Target, a lipocalin-like domain-containing protein from Prevotellaceae: MKKIVYIVLAVIFIISCSKGRDVKQLIAGDSCQYWYVLTPDSEGKTKYYYYFNRSGKWIALEESYRDQKIRLPEMDDVICEPTWMLRNDTVISMGGLDRSLEIVNDTFLIITTDKYHWTDTLYKVTNPHLLKKLQEVKIP

Starting design, a 66-residue minibinder: DEEKEKAIEKIERLLDRAIERYGPEDAKPLKEFKEDIIEYLKNSDVDPRPFFFSVVQFIRRVRDDR

Structure prediction before any mutation:
């Protein structure tokens, strides 16, 4: 009898602790965060990284396979700041498009732009050398 | 309004330049995307300006698929 009560209380406690996940903190960290973006057709070509910050800025950075330098995308006619926001824990708006967000774990996200059948797998960038390289790019 | 039409024109011009650069066979996904996004922006109350970066992203994805 008492063991069943302890099991039930433990389950309730675990459920309560898993509530209140801060998805914005997961995506943007304390101020900003970088994610390596894997697309189905990116094999051996340009590498992509998403920058997210807590003020709602999103930038897709490119690493050239030719010189390994990371750059902002070429934008001759920039007309606004790139933005992101959460509609809820499963919908993220990025560049005006609502996208499905799946949190696999703290370092692994799947973002699907359902309308255009686009799936991105995002891996949190934690490598210090890569982070330094990314951080050298001035975000506008 | 005037600002909305200007932003839509810039997005349309961006897509047109990419379509011309890629050629008719490779640009098929861009042409389909252009028709869809321009119609959406013209027929809704949404601010078109944030879409600039989604358009840039899509152009780059079509480039990488070539």
């Amino acid at each position: 009898m008492k063991k069943i009560v302890y099991i039930v209380l433990a389950v309730i406690f675990i459920i309560s602790c898993s509530k209140g996940r801060d998805v914005k903190q997961l995506i943007a960290g304390d101020s900003c965060q970088y994610w390596y973006v894997l697309t189905p057709d990116s094999e051996g070509k340009t590498k992509y990284y998403y920058y997210f910050n807590r003020s709602g800025k999103w930038i897709a950075l490119e690493e050239s396979y030719r010189d390994q330098k990371i750059r902002l995308p070429e934008m001759d006619d920039v007309i606004c700041e790139p933005t992101w926001m959460l509609r809820n824990d499963t919908v993220i708006s990025m560049g005006g498009l609502d996208r499905s967000l799946e949190i696999v774990n703290d370092t692994f996200l799947i973002i699907t732009t359902d309308k255009y059948h686009w799936t991105d797998t995002l891996y949190k960038v934690t490598n210090p050398h890569l982070l330094k390289k990314l951080q050298e790019v001035k975000i506008p | 309004d005037e600002e909305k039409e200007k932003a839509i024109e810039k997005i349309e011009r961006l897509l047109d330049r990419a379509i011309e650069r890629y050629g008719p066979e490779d640009a098929k996904p861009l042409k389909e995307f252009k028709e869809d996004i321009i119609e959406y922006l013209k027929n809704s109350d949404v601010d078109p300006r944030p879409f600039f970066f989604s358009v840039v992203q899509f152009i780059r994805r079509v480039r990488d698929d070539r």

The site spans several target strands and their neighbouring loops. The strands present aromatic Tyr48, Tyr50, Trp58 and Trp118 alongside charged Glu62, Arg99 and Asp120. The binder lays helix 3 across this surface, while helix 2 meets target Lys115 and Tyr116 and helix 1 reaches the loop around target Ile79. All structures and outcomes here are computed, not measured.

## Candidate 1

Introduced into the binder, p.Phe33Lys compromises predicted affinity. In the starting design, the initial baseline, this helix 2 ring rests against target Tyr116. The variant cannot be placed reliably, but lysine is plausibly a poor substitute for an aromatic contact.

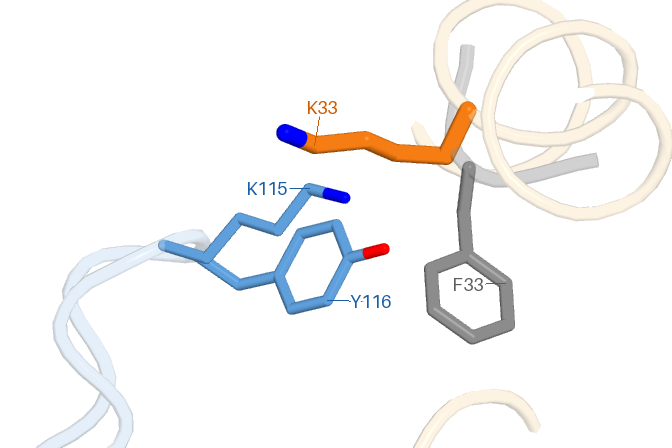
Close-up of p.Phe33Lys overlaid on the baseline pose, with the old side chain gray, the new one orange, and target Lys115 and Tyr116 blue. In every panel, a dashed line is a polar contact in that particular model; the description keeps to bonds found in a majority of the models.

## Candidate 2

Against the baseline, p.Lys10Phe/p.Arg63Met ranks lower for predicted binding. Binder Lys10 normally touches target Ile79, while binder Arg63 hydrogen-bonds to target Tyr48 and pairs with target Glu62. Methionine cannot replace those polar interactions, though without a dependable pose or separate tests neither mutation can be blamed.

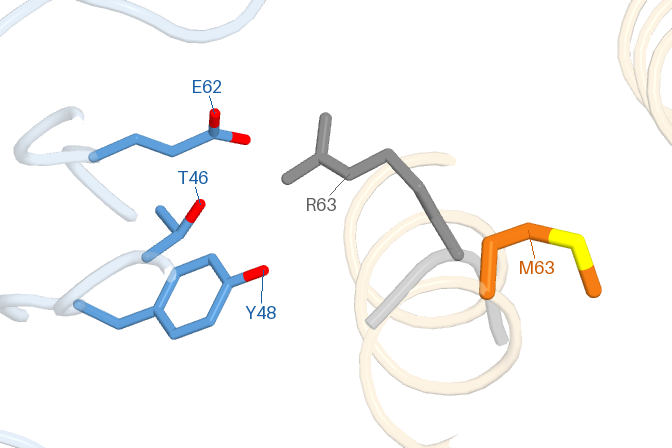
The p.Arg63Met mutation overlaid on the baseline pose, near target Thr46, Tyr48 and Glu62.

## Candidate 3

With p.Arg61Ala, modelled binding goes down. Binder Arg61, on helix 3, hydrogen-bonds to Tyr50, lies against Trp118 and forms a salt bridge with Asp120 on the target. The new pose is uncertain, but alanine is presumably too short for these roles.

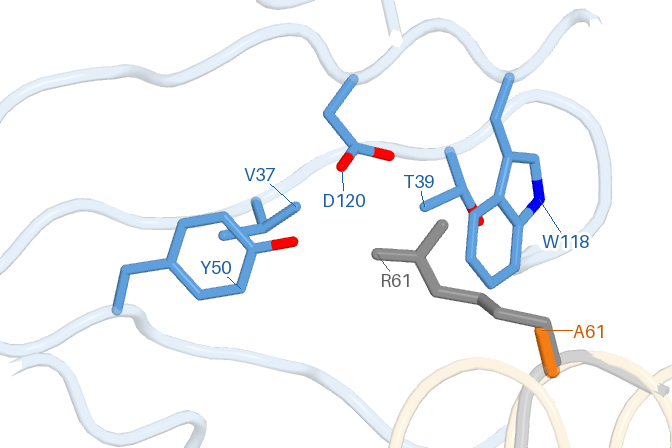
The p.Arg61Ala mutation on the baseline pose, with target Tyr50, Trp118 and Asp120.

## Candidate 4

The binder is altered by p.Phe58Leu/p.Arg63Gln, and its predicted grip loosens. The mutations remove the ring that meets target Trp118 and the charge that pairs with target Glu62. Either loss could matter, and no trustworthy pose emerges.

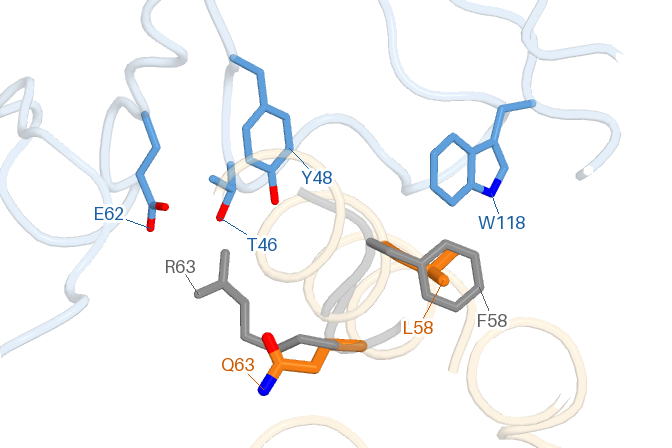
The p.Phe58Leu/p.Arg63Gln pair beside target Thr46, Tyr48, Glu62 and Trp118.

## Candidate 5

After p.Arg61Leu/p.Arg63Ser, computed affinity is lower. Both replacements are neutral, ruling out the salt bridges to target Asp120 and Glu62. Poorer charge matching is a likely cause, although the variant's placement is unresolved.

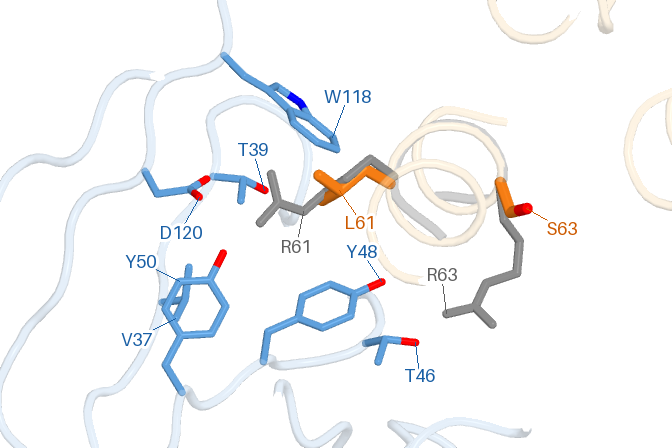
The p.Arg61Leu/p.Arg63Ser pair superimposed on the baseline pose, with target Tyr48, Tyr50, Trp118 and Asp120.

## Candidate 6

Introducing p.Asp65Pro compromises expected affinity. Binder Asp65 sits against the like-charged target Asp41, so removing its charge might seem helpful. Proline may instead disturb the end of helix 3, but there is no reliable pose to confirm this.

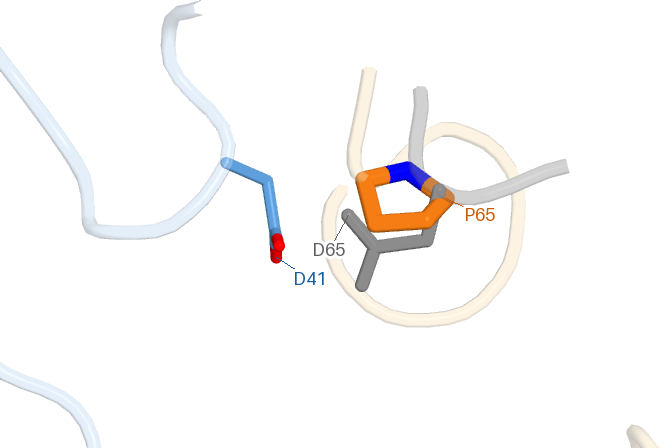
The p.Asp65Pro mutation next to target Asp41.

## Candidate 7

Compared with the baseline, p.Phe51Tyr/p.Val56Tyr ranks higher for predicted binding, and both helix 3 mutations are carried forward. Binder Tyr51 keeps the ring's contacts with target Gly96 and Leu97 and adds a hydrogen bond to that glycine's backbone. Where valine only grazes target Pro73, binder Tyr56 rests on target Pro73 and Met75 and hydrogen-bonds to target Glu62. Each tyrosine combines packing with a polar anchor, so either could be responsible.

Elsewhere, binder Arg49 gains a salt bridge to target Glu81, while helix 1 loses contacts with target Asp77 and Ile79.

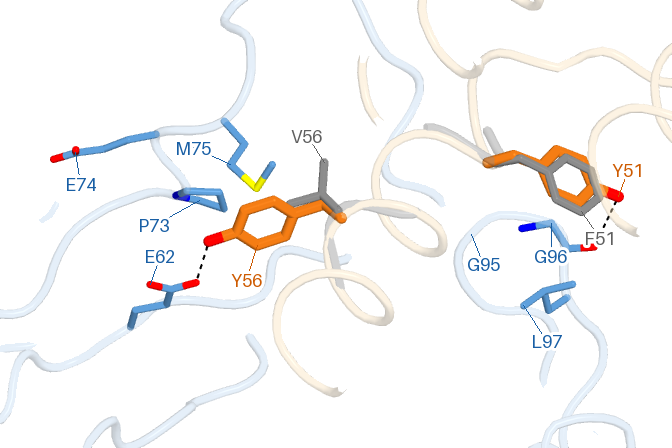
The p.Phe51Tyr/p.Val56Tyr pair among target Glu62, Pro73, Met75, Gly96 and Leu97.

## Candidate 8

Altering the binder by p.Arg63Gln loosens its modelled grip. In the new baseline, binder Arg63 hydrogen-bonds to target Thr46 and Tyr48. Glutamine finds no lasting partner, which suggests that polarity is insufficient without arginine's reach.

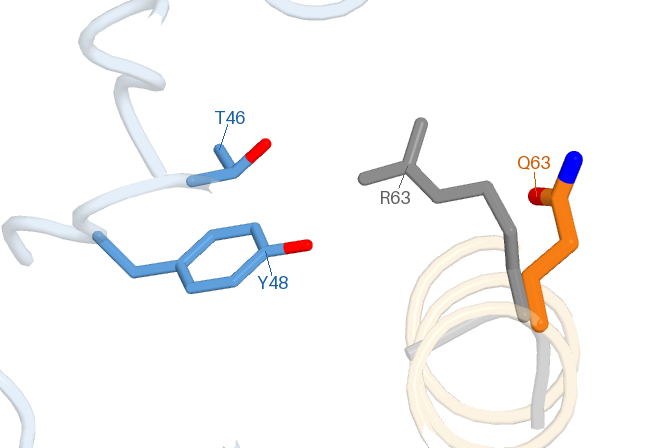
The p.Arg63Gln mutation with target Thr46 and Tyr48.

## Candidate 9

After p.Tyr56Phe/p.Arg60Ile, predicted affinity is lower. Binder Phe56 still covers target Pro73 and Met75, and binder Ile60 touches target Tyr48. However, target Glu62 loses both the tyrosine's hydrogen bond and the arginine's salt bridge. Nonpolar contact apparently does not compensate, though each mutation's share is unknown.

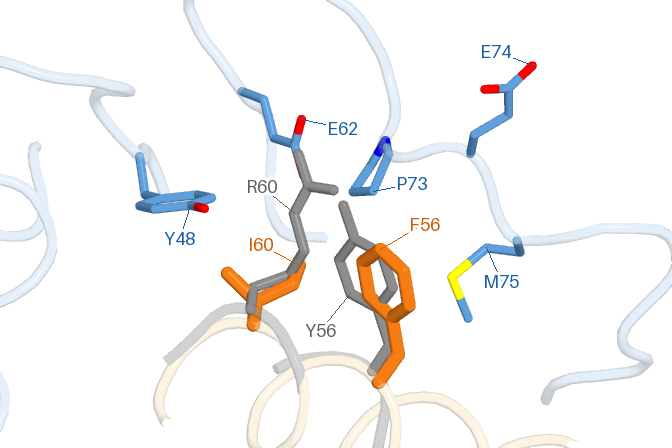
The p.Tyr56Phe/p.Arg60Ile pair near target Tyr48, Glu62, Pro73 and Met75.

## Candidate 10

Placed in the binder, p.Arg61Tyr reduces computed affinity. Arginine here touches target Thr39 and pairs with target Asp120. Tyrosine contacts target Thr39, Pro40 and Trp118 but forfeits the salt bridge, and binder Arg63 loses its hydrogen bond to target Tyr48. Taken with the alanine result, this suggests that charge matters more than bulk.

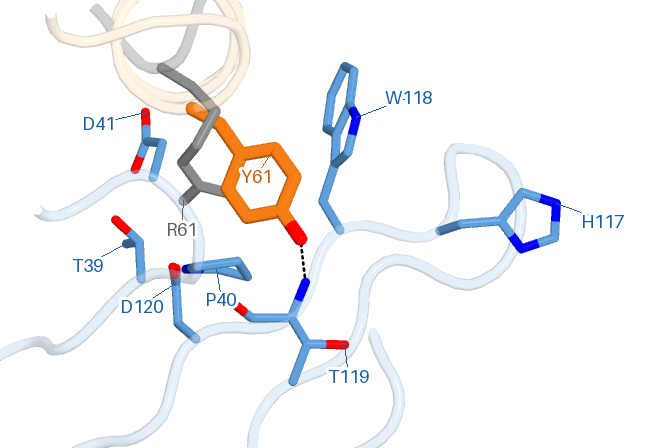
The p.Arg61Tyr mutation among target Thr39, Pro40, Trp118 and Asp120.

## Candidate 11

Against the baseline, p.Asp47Arg/p.Arg61Glu ranks far lower for predicted binding. Asp47, in a binder loop, only brushes target Glu81, whereas binder Arg61 pairs with target Asp120. Glutamate would probably repel that aspartate, but no pose is dependable and the loop mutation may contribute too.

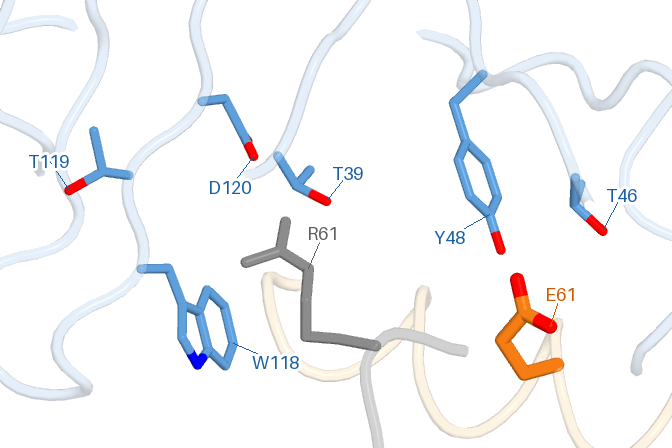
The p.Arg61Glu mutation overlaid on the baseline pose, near target Thr39, Trp118 and Asp120.

## Candidate 12

With p.Phe53Leu, modelled binding goes up, and the mutation joins the baseline. Leucine keeps this helix 3 position's contacts with target Trp58, Ile59 and Pro82 and adds target Ala60, Pro73 and Met75. The smaller, branched side chain seems to fit this hydrophobic patch better than a flat ring.

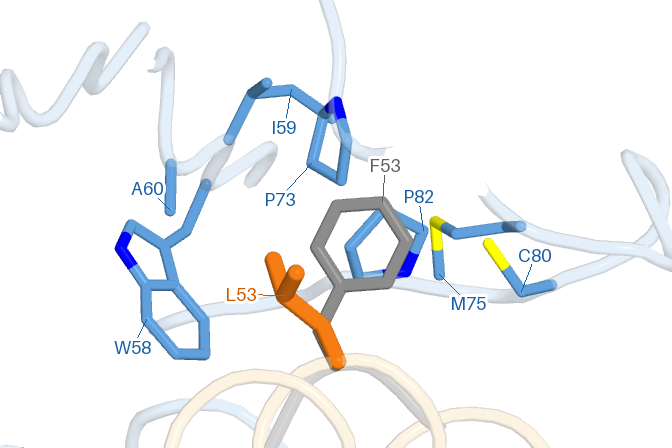
The p.Phe53Leu mutation with target Trp58, Ile59, Ala60, Pro73, Met75 and Pro82.

## Candidate 13

The binder is altered by p.Gln57Met. Its predicted grip tightens, and the mutation is kept. Glutamine, in helix 3, hydrogen-bonds to target Tyr50 and Arg99 and touches target Trp58 and Trp118. Methionine gives up those bonds to lie against target Tyr48, Ala60 and Trp118, and its flexible, nonpolar chain may better suit these aromatic surroundings. Binder Asp64 also gains a backbone hydrogen bond to target Lys45, while losing its packing against target Tyr48.

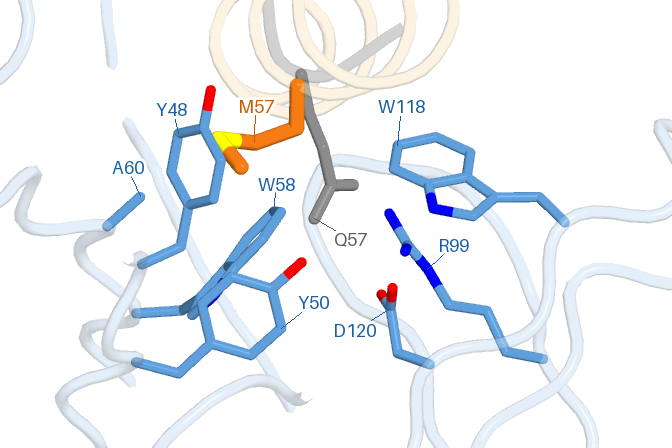
The p.Gln57Met mutation amid target Tyr48, Tyr50, Ala60, Arg99 and Trp118.

## Candidate 14

After p.Ile11Leu, expected affinity is about the same, and the baseline stands. This helix 1 position touches target Ile79 in the starting design, but neither side chain now holds a persistent contact, which probably explains the tolerance.

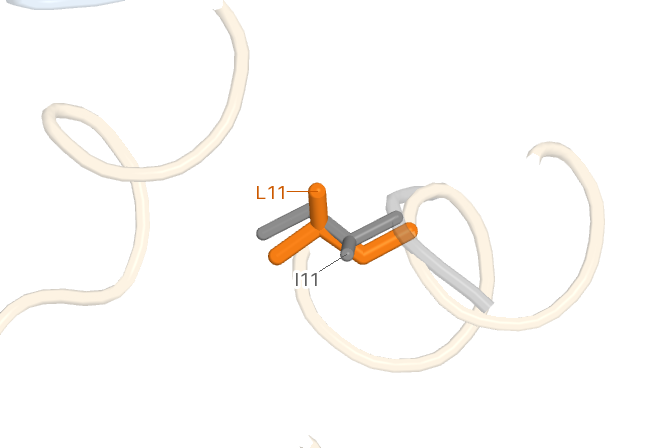
The p.Ile11Leu mutation, with no target residue near enough to draw.

## Candidate 15

Introduced into the binder, p.Arg63Pro severely compromises predicted affinity. The arginine's hydrogen bonds to target Thr46 and Tyr48 vanish. So do binder Arg60's salt bridge to target Glu62 and binder Asp64's bonds to target Lys45 and Tyr48. The damage is wider than with glutamine, consistent with proline distorting helix 3.

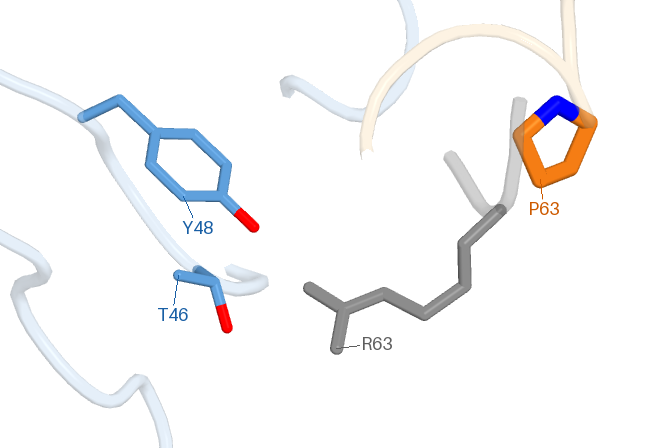
The p.Arg63Pro mutation beside target Thr46 and Tyr48.

## Candidate 16

Compared with the baseline, p.Glu3Asp ranks about equally for predicted binding and is not retained. Neither acid engages the target consistently from helix 1, so shortening the side chain presumably changes little.

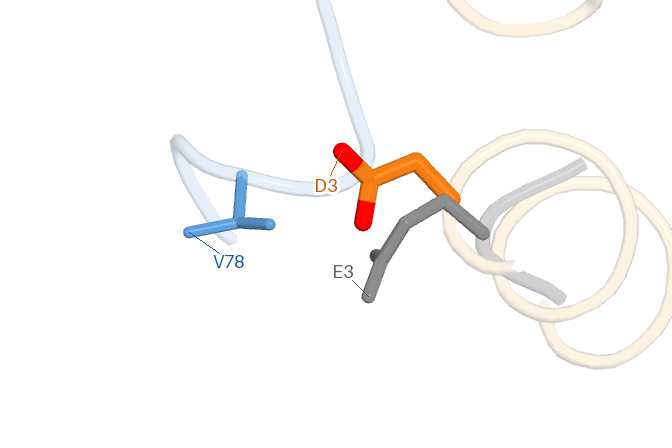
The p.Glu3Asp mutation with target Val78.

## The resulting design

The best design carries p.Phe51Tyr/p.Phe53Leu/p.Val56Tyr/p.Gln57Met. It ranks far above the start for predicted binding, and its interface is modelled with confidence.

Final sequence: DEEKEKAIEKIERLLDRAIERYGPEDAKPLKEFKEDIIEYLKNSDVDPRPYFLSVYMFIRRVRDDR

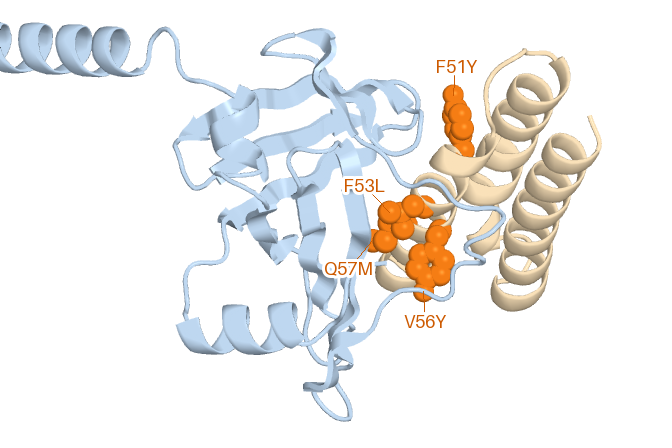
The whole complex, with the target pale blue, the binder pale orange and side chains that differ from the start as orange spheres.

The predictions favor an interface carried by helix 3, with a nonpolar centre. Binder Leu53 suits target Trp58, Ile59 and Pro82, and binder Met57 suits target Tyr48, Ala60 and Trp118. Tyrosines at binder positions 51 and 56 are favored as a pair, hydrogen-bonding to the target's Gly96 backbone and Glu62 respectively.

Further along the helix, arginine is preferred at binder position 61, facing target Asp120, and at 63, reaching target Thr46 and Tyr48. On helix 2, phenylalanine at 33 is preferred to lysine against target Tyr116. Binder Phe58 and Arg60 look worth keeping, though they are changed only in combinations. Binder Asp36, Arg49, Ser54 and Asp64 supply polar contacts whose importance is untested.

Conservative changes at binder positions 3 and 11 make little computed difference. The predictions argue against removing or reversing the charge at binder position 61, stripping target Glu62 of its polar partners, and placing proline near the end of helix 3.